User: Which surface of this Micromonosporaceae anti-sigma factor antagonist does the nanobody cover?

The target sequence is MDNAPAAQGRPRLRIAVEKVGPDEVTVSVRGELDLATADQLRSAISALLNRGAVTCIGLDLRGLDFIDSTGIGTLVVAQRICQQVGVKLRLTAVNAFAARILGVVGVDDSLGLPPAHPDTVDLVGVD

The starting nanobody is EVQLVESGGGLVQPGGSLRLSCAASGFTFIPLHMAWFRQAPGKEREFVAESTFFGPPRYGASVVGRFTMSRDDSKNTVYLQMNSLRAEDTAVYYCAATEWYDEDPSYDYWGQGTLVTVSS

Co-folded model of the target and the binder:
Amino acid sequence: MDNAPAAQGRPRLRIAVEKVGPDEVTVSVRGELDLATADQLRSAISALLNRGAVTCIGLDLRGLDFIDSTGIGTLVVAQRICQQVGVKLRLTAVNAFAARILGVVGVDDSLGLPPAHPDTVDLVGVD
Amino acid sequence: EVQLVESGGGLVQPGGSLRLSCAASGFTFIPLHMAWFRQAPGKEREFVAESTFFGPPRYGASVVGRFTMSRDDSKNTVYLQMNSLRAEDTAVYYCAATEWYDEDPSYDYWGQGTLVTVSS
Repeated sequence: MDNAPAAQGRPRLRIAVEKVGPDEVTVSVRGELDLATADQLRSAISALLNRGAVTCIGLDLRGLDFIDSTGIGTLVVAQRICQQVGVKLRLTAVNAFAARILGVVGVDDSLGLPPAHPDTVDLVGVD
Repeated sequence: EVQLVESGGGLVQPGGSLRLSCAASGFTFIPLHMAWFRQAPGKEREFVAESTFFGPPRYGASVVGRFTMSRDDSKNTVYLQMNSLRAEDTAVYYCAATEWYDEDPSYDYWGQGTLVTVSS
């Protein structure tokens, strides 16, 4: 019962932020985005908007292992909030899992995701 | 390579003030949690203050009301303004950081510390 070490001590969602330009950041999400963790992402986006000086937020979902309807809704709401304050929110990288899910549910248009490419892992530099 | 460099320690009289700085460099990602800890001789390391990118600073009970933490995100630098210093504030003060935001952070990076001595 105690021999599941991969599940112990690891947070279900981790967020990192990289400054990639003078007014642009990339938010990297790793783990599971669902009802239990959605508030962490929403808080991070809100904090970035409240601090100012950001006009573009990229979402890097290469580390996303799971997403449910709450997680998808969180992305949609985040995009709406960013749009209301004049900040572009777009997906900059996805893994094949995330690309398929977001493409199937039809939220790729609102988040700026190109048409679904199941093999696409990194949208940066895609020509 | 990631580095945290504390500065501003020194000798100060009781009731005095001192300002510590911690400059972070070599991070690819913004250090989303930055914190101050201290360790007096013979004692366990003690949490002093934390600034997150996403919320207001938090303080340890022994320093609340006397210490103020601030953060300059453009320089990845945090400051600790220490007022009304007491002899029990004598310790080595350490800066700590992590790039990953979660609700209960483990600090991945530590500075070498700066000594604060409060003595008559």

Model: It covers a strand and the neighbouring helix. Numbering each chain sequentially, the nanobody's Phe29, Ile30 and Leu32 in CDR1 and Trp100 and Tyr101 in CDR3 lie along the target's Arg14 to Glu18. Its CDR2 residues Phe53 and Phe54 meet the target's helix between Ala44 and Arg51. All structures and binding effects here are computed estimates that experiments would have to confirm.

User: Each round changes the best design so far, the parent. What happens with F29T and W100M?

Model: The modelled interface deteriorates sharply, and no reliable pose emerges. In the parent, Phe29 covers the target's Ala16, Val17 and Glu18, while Trp100 spans its Arg14, Ile15, Ala16 and Arg30. Smaller side chains probably cannot replace these broad rings, though either loss could be responsible.

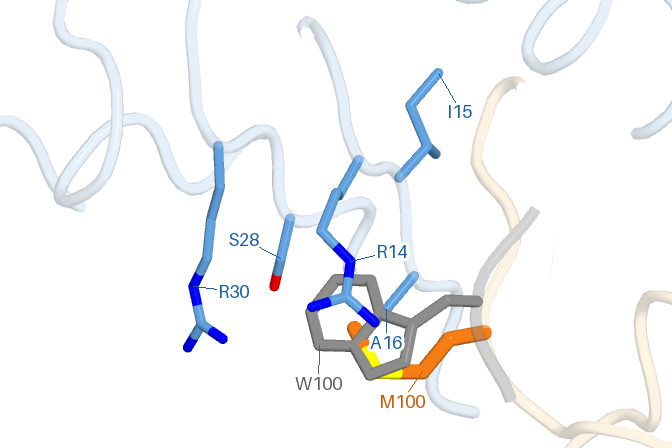
W100M beside the target's Arg14, Ile15, Ala16 and Arg30, with the old side chain gray, the new one orange and target residues blue. Only one of the repeated predictions is pictured each time, with dashes for its possible hydrogen bonds; the text follows the consensus of the predictions, so the two can differ.

User: What about I30L with F54M?

Model: Again the modelled interface deteriorates greatly, leaving the binder's placement uncertain. The parent's Ile30 makes a backbone hydrogen bond with the target's Val17, and Phe54 rests on the target's Ala44 and Ala47. Both replacements are hydrophobic, so shape may matter: leucine lacks isoleucine's strand-favoring beta branch, and methionine has no flat ring.

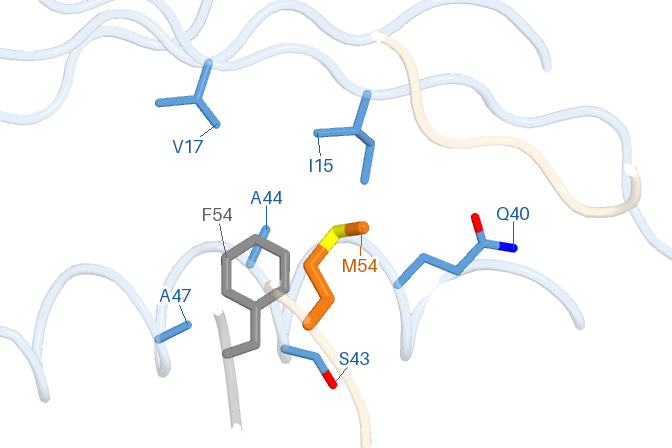
F54M near the target's Ser43, Ala44 and Ala47.

User: And F29H, F54H and Y101M together?

Model: The modelled interface deteriorates. His29 loses the target's Ala16, and His54 leaves the helix alanines for Ser43. Met101 keeps the backbone bond to the target's Ile15 and also reaches its Ala44. The polar histidines may suit these nonpolar patches less well than phenylalanine.

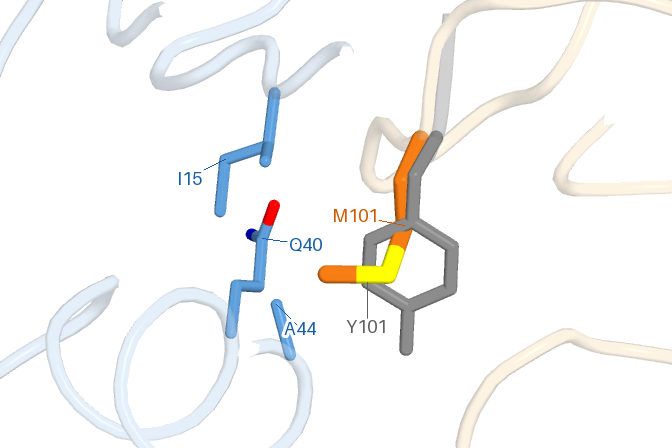
Y101M with the target's Ile15, Gln40 and Ala44.

User: How do F29K and E99T fare?

Model: The modelled interface holds about level, so the parent stays. The pose shifts, and of the residues Phe29 covered, Lys29 keeps only the target's Glu18, whose charge it complements. Thr99, like Glu99, only grazes the strand. New packing of the binder's Phe53 against the target's Ala47 may offset the loss.

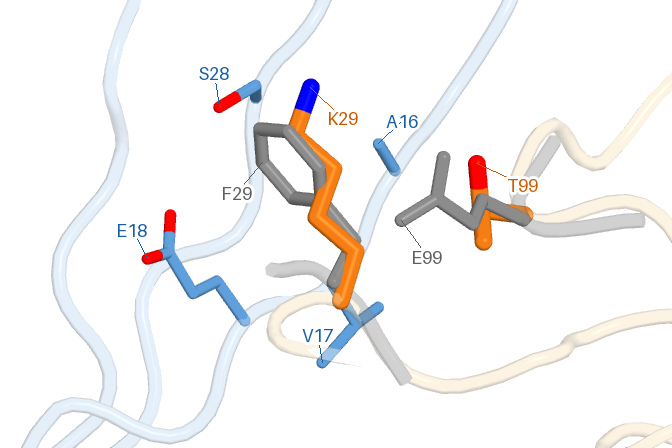
F29K and E99T near the target's Ala16, Val17 and Glu18.

User: What do F53P and F54L do in CDR2?

Model: They make the modelled interface deteriorate. Phe53 lay against the target's Leu48 and Arg51, with a backbone hydrogen bond to the latter. In the shifted pose, Pro53 and Leu54 both settle on the target's Ser43, and the binder's Phe29 leaves the strand. The paired rings seem to help position the whole nanobody.

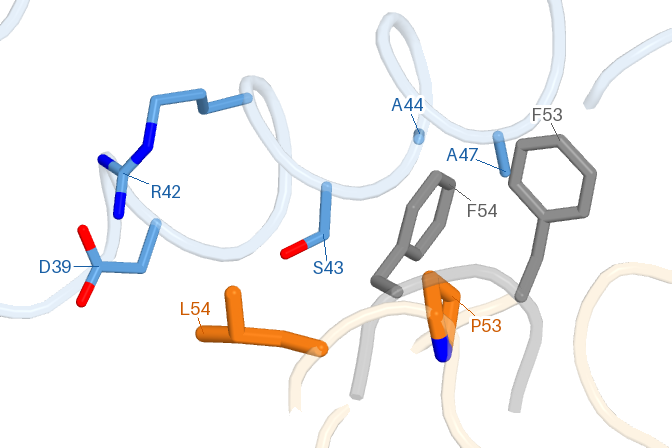
F53P and F54L near the target's Ser43, Ala44 and Ala47, with the old binder laid onto the new pose.

User: Suppose the changes are I30Q, E99I and E103L.

Model: The modelled interface deteriorates severely, with no dependable pose. The parent's Glu99 and Glu103 hardly reach the target, whereas Ile30 sits against its Val17. That makes polar glutamine the likeliest cause, although it is not tested alone.

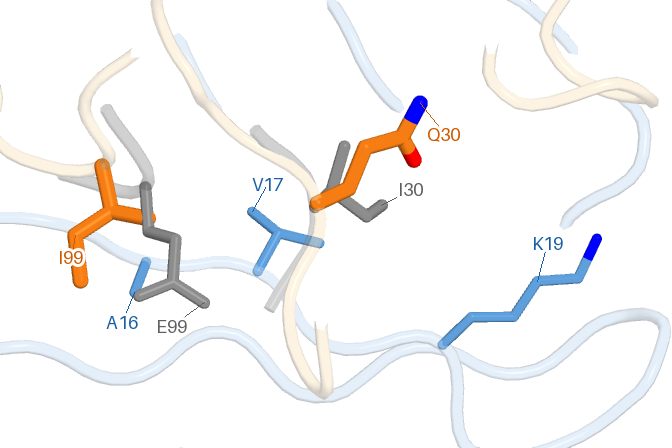
I30Q and E99I near the target's Ala16, Val17 and Lys19, with the variant laid onto the parent's pose.

User: What comes of F29M with I30D?

Model: A large deterioration of the modelled interface follows, and the pose becomes unresolved. Both parent residues lie on the target's Val17. Methionine gives up a ring there, and aspartate would put a charge against a hydrophobic side chain, which is usually costly.

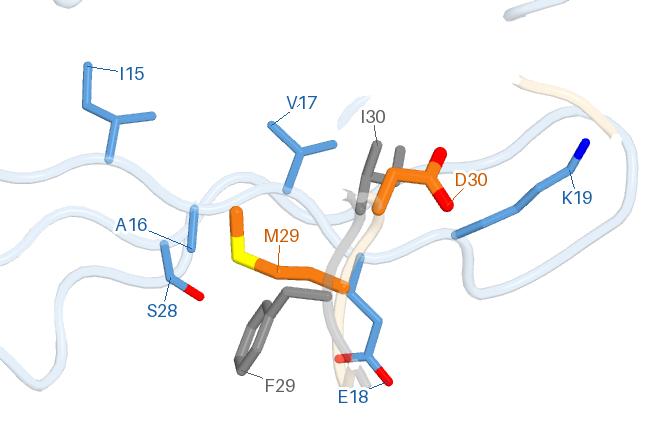
F29M and I30D along the target's Ala16 to Lys19, with the variant laid onto the parent's pose.

User: How about F53Q, Y101H and E103T?

Model: The modelled interface deteriorates so much that no convincing pose remains. The parent's Phe53 covers the target's Leu48, and Tyr101 lies against its Ile15 and Gln40. Making both more polar may weaken separate footholds at once.

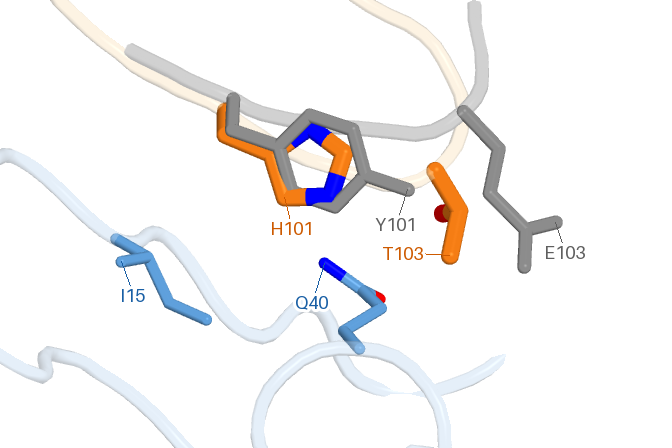
Y101H and E103T beside the target's Ile15 and Gln40.

User: What is the effect of E99T with Y101D?

Model: The modelled interface improves, and this design becomes the parent. Asp101 keeps the backbone bond with the target's Ile15 and trades ring packing for hydrogen bonding with its Gln40, whose amide suits a carboxylate. Thr99 still only brushes the strand. The new bonding is a plausible cause, but threonine's preference for strands could also contribute.

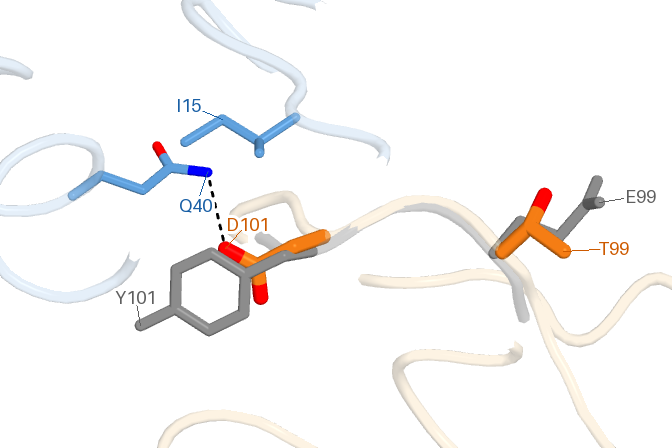
Y101D and E99T with the target's Ile15 and Gln40.

User: From that parent, what do F29Y and F53N give?

Model: The modelled interface deteriorates heavily, and the binder has no clear placement. Tyrosine only adds a hydroxyl to the ring lying on the target's strand. Asparagine removes the ring covering the target's Leu48 and Arg51, so it seems the more disruptive change.

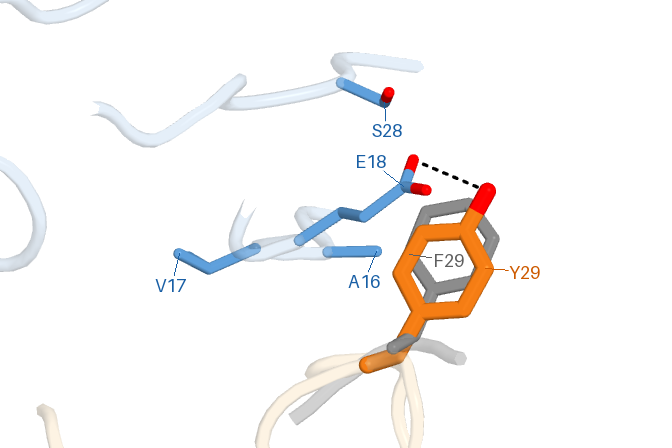
F29Y beside the target's Ala16, Val17 and Glu18.

User: And F29Y paired with F54Y?

Model: Here the modelled interface deteriorates, though less drastically. Tyr29 keeps phenylalanine's contacts and adds a hydrogen bond to the target's Glu18. Tyr54 keeps the helix alanines and adds the target's Ser43. These contacts do not explain the decline, but the hydroxyls may pay a price for shedding water.

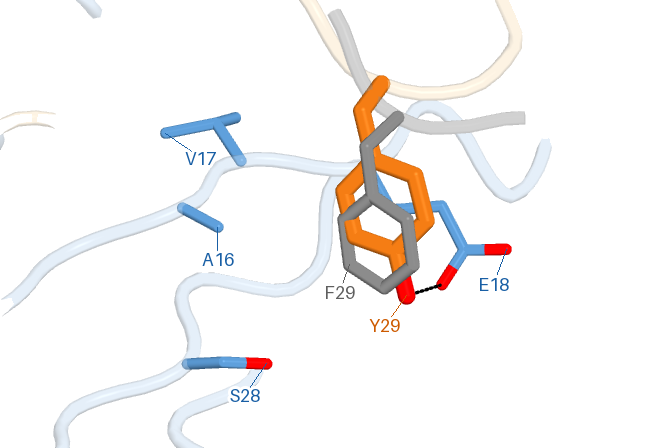
F29Y with the target's Ala16, Val17, Glu18 and Ser28.

User: What happens with I30V, F53Y and F54W?

Model: These conservative changes also make the modelled interface deteriorate. Val30 keeps the backbone bond to the target's Val17, but Tyr53 loses its Leu48. Trp54 reaches across to the target's Val17, which the binder's Phe29 no longer touches. Larger rings may disturb the fit between strand and helix.

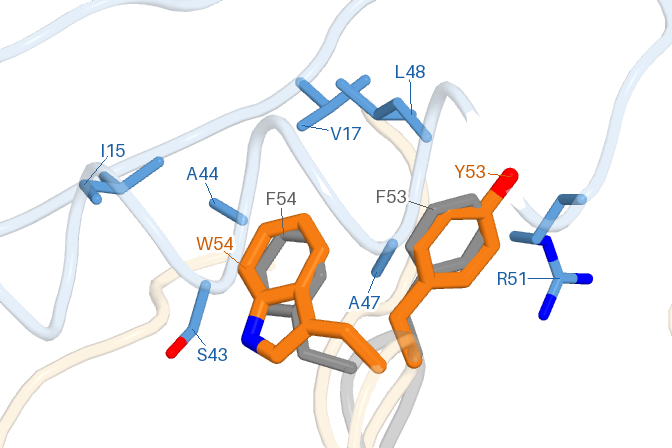
F53Y and F54W among the target's Val17, Ala44, Ala47, Leu48 and Arg51.

User: How does the parent respond to F27L, T98A and D101Y?

Model: Its modelled interface improves, so all three carry forward. The restored Tyr101 again lies against the target's Ile15 and Gln40, while Leu27 and Ala98, like their predecessors, make no lasting contact. The binder's Thr28 gains a backbone bond to the target's Lys19, and its Leu32 reaches Ile15. On the helix, the target's Ala47 passes from Phe54 to Phe53. Since tyrosine merely returns, the other changes may help by reshaping the loops.

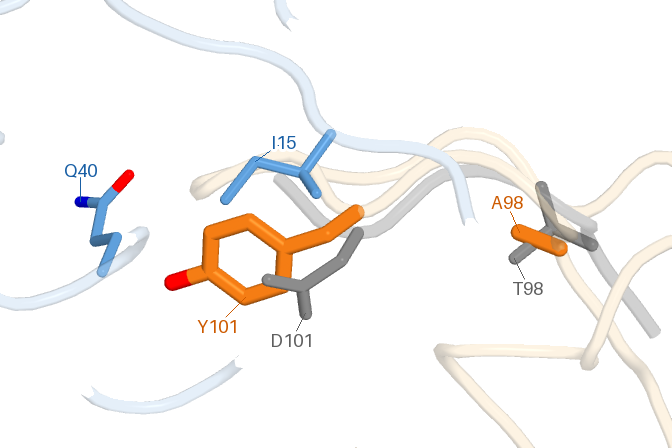
D101Y and T98A with the target's Ile15 and Gln40.

User: What about T52V and G55E?

Model: With these the modelled interface improves, giving a new parent. Neither CDR2 position holds a steady contact before or after, although the binder's Tyr101 gains a hydrogen bond to the target's Gln40. The changes flank Phe53 and Phe54 and might steady their loop, but the contacts leave the cause open.

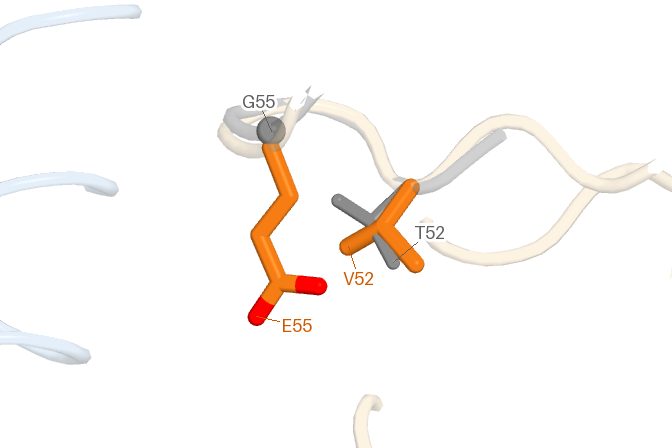
T52V and G55E, with no target residue close enough to be drawn.

User: What follows from I30M, L32W and W100D?

Model: The modelled interface deteriorates drastically, without a trustworthy pose. All three parent residues line the target's strand between Arg14 and Lys19. Tryptophan may crowd the space Leu32 fills, and Asp100, although it could attract the target's arginines, cannot supply Trp100's broad surface.

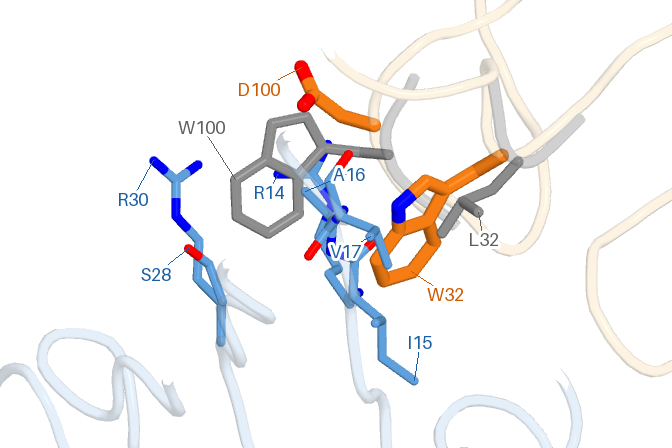
W100D and L32W near the target's Arg14 to Val17 and Arg30, with the variant laid onto the parent's pose.

User: And F53N with T99S?

Model: The deterioration in the modelled interface is large. Phe53 covered the target's Ala47, Leu48 and Arg51, whereas Asn53 just skims Ala47. The binder's Phe29 and Leu32 also lose strand contacts. Ser99 remains as marginal as Thr99, so the missing ring is the likelier cause.

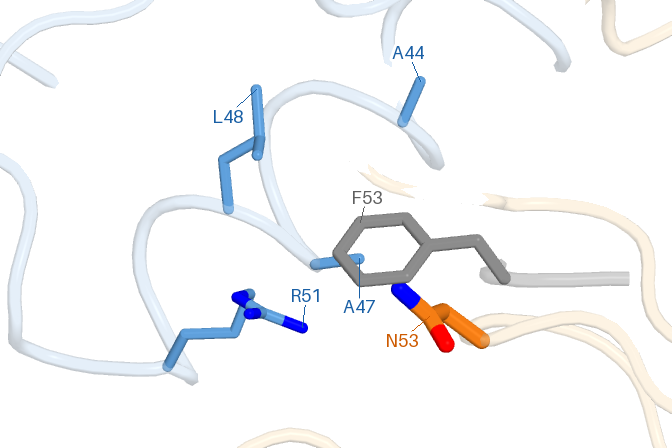
F53N beside the target's Ala47, Leu48 and Arg51.

User: What do Y101S and E103D do?

Model: The modelled interface deteriorates steeply. Ser101 still hydrogen bonds with the target's Ile15 backbone, but the packing and the link to its Gln40 vanish, and Asp103 loses glutamate's faint touch there. The salt bridge from the binder's Asp73 to the target's Arg51 also goes. Small size alone seems an unlikely cause, since Asp101 fared well, so losing Gln40 may matter more.

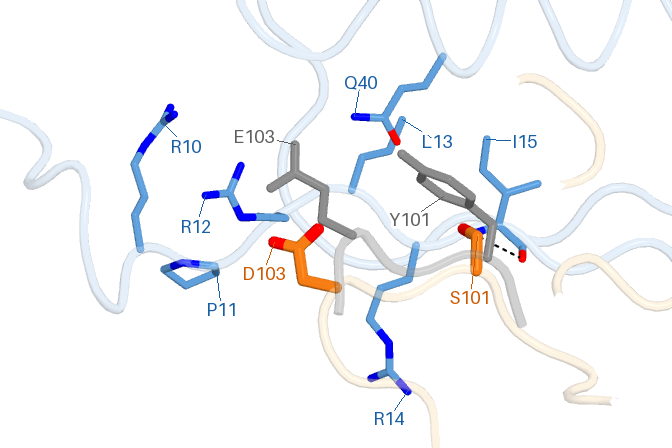
Y101S and E103D near the target's Arg14, Ile15 and Gln40.

User: Which design comes out best overall?

Model: The one carrying F27L, T52V, G55E, T98A and E99T. Its modelled interface is confidently placed and greatly improved over the start.

Its sequence is EVQLVESGGGLVQPGGSLRLSCAASGLTFIPLHMAWFRQAPGKEREFVAESVFFEPPRYGASVVGRFTMSRDDSKNTVYLQMNSLRAEDTAVYYCAAATWYDEDPSYDYWGQGTLVTVSS

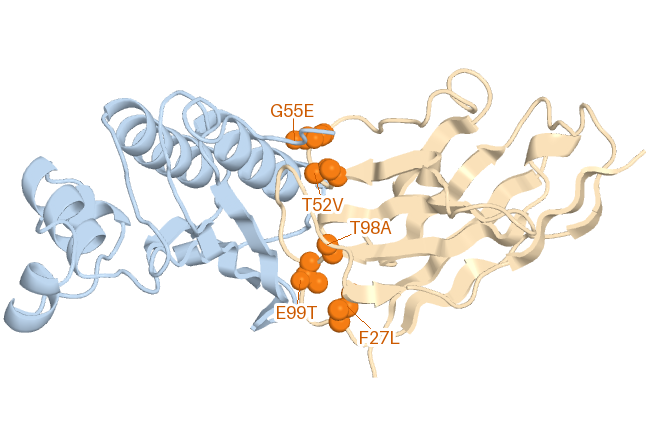
The whole final complex, with the target pale blue, the binder pale orange and side chains that differ from the start as orange spheres.

User: So what does this target want from a binder?

Model: The predictions favor backbone pairing along its strand, from the binder's Thr28, Ile30 and Tyr101 to the target's Lys19, Val17 and Ile15. Around that, they favor beta-branched isoleucine at binder position 30, leucine at 32 and broad tryptophan at 100. Position 101 does best engaging the target's Gln40, as tyrosine or aspartate can. Phenylalanine suits position 29, though lysine is tolerated in one combination.

On the helix, they favor phenylalanines at binder positions 53 and 54. At the edges, the binder's Asp73 pairs with the target's Arg51, and its Asp102 with Arg12 and Arg14.

They disfavor polar replacements at binder positions 30 and 53, bulkier rings in CDR2 and giving up Trp100. Every round combines changes, so these preferences are inferences. The retained changes all have little or no target contact, which suggests keeping the contacting side chains and tuning the loops that hold them.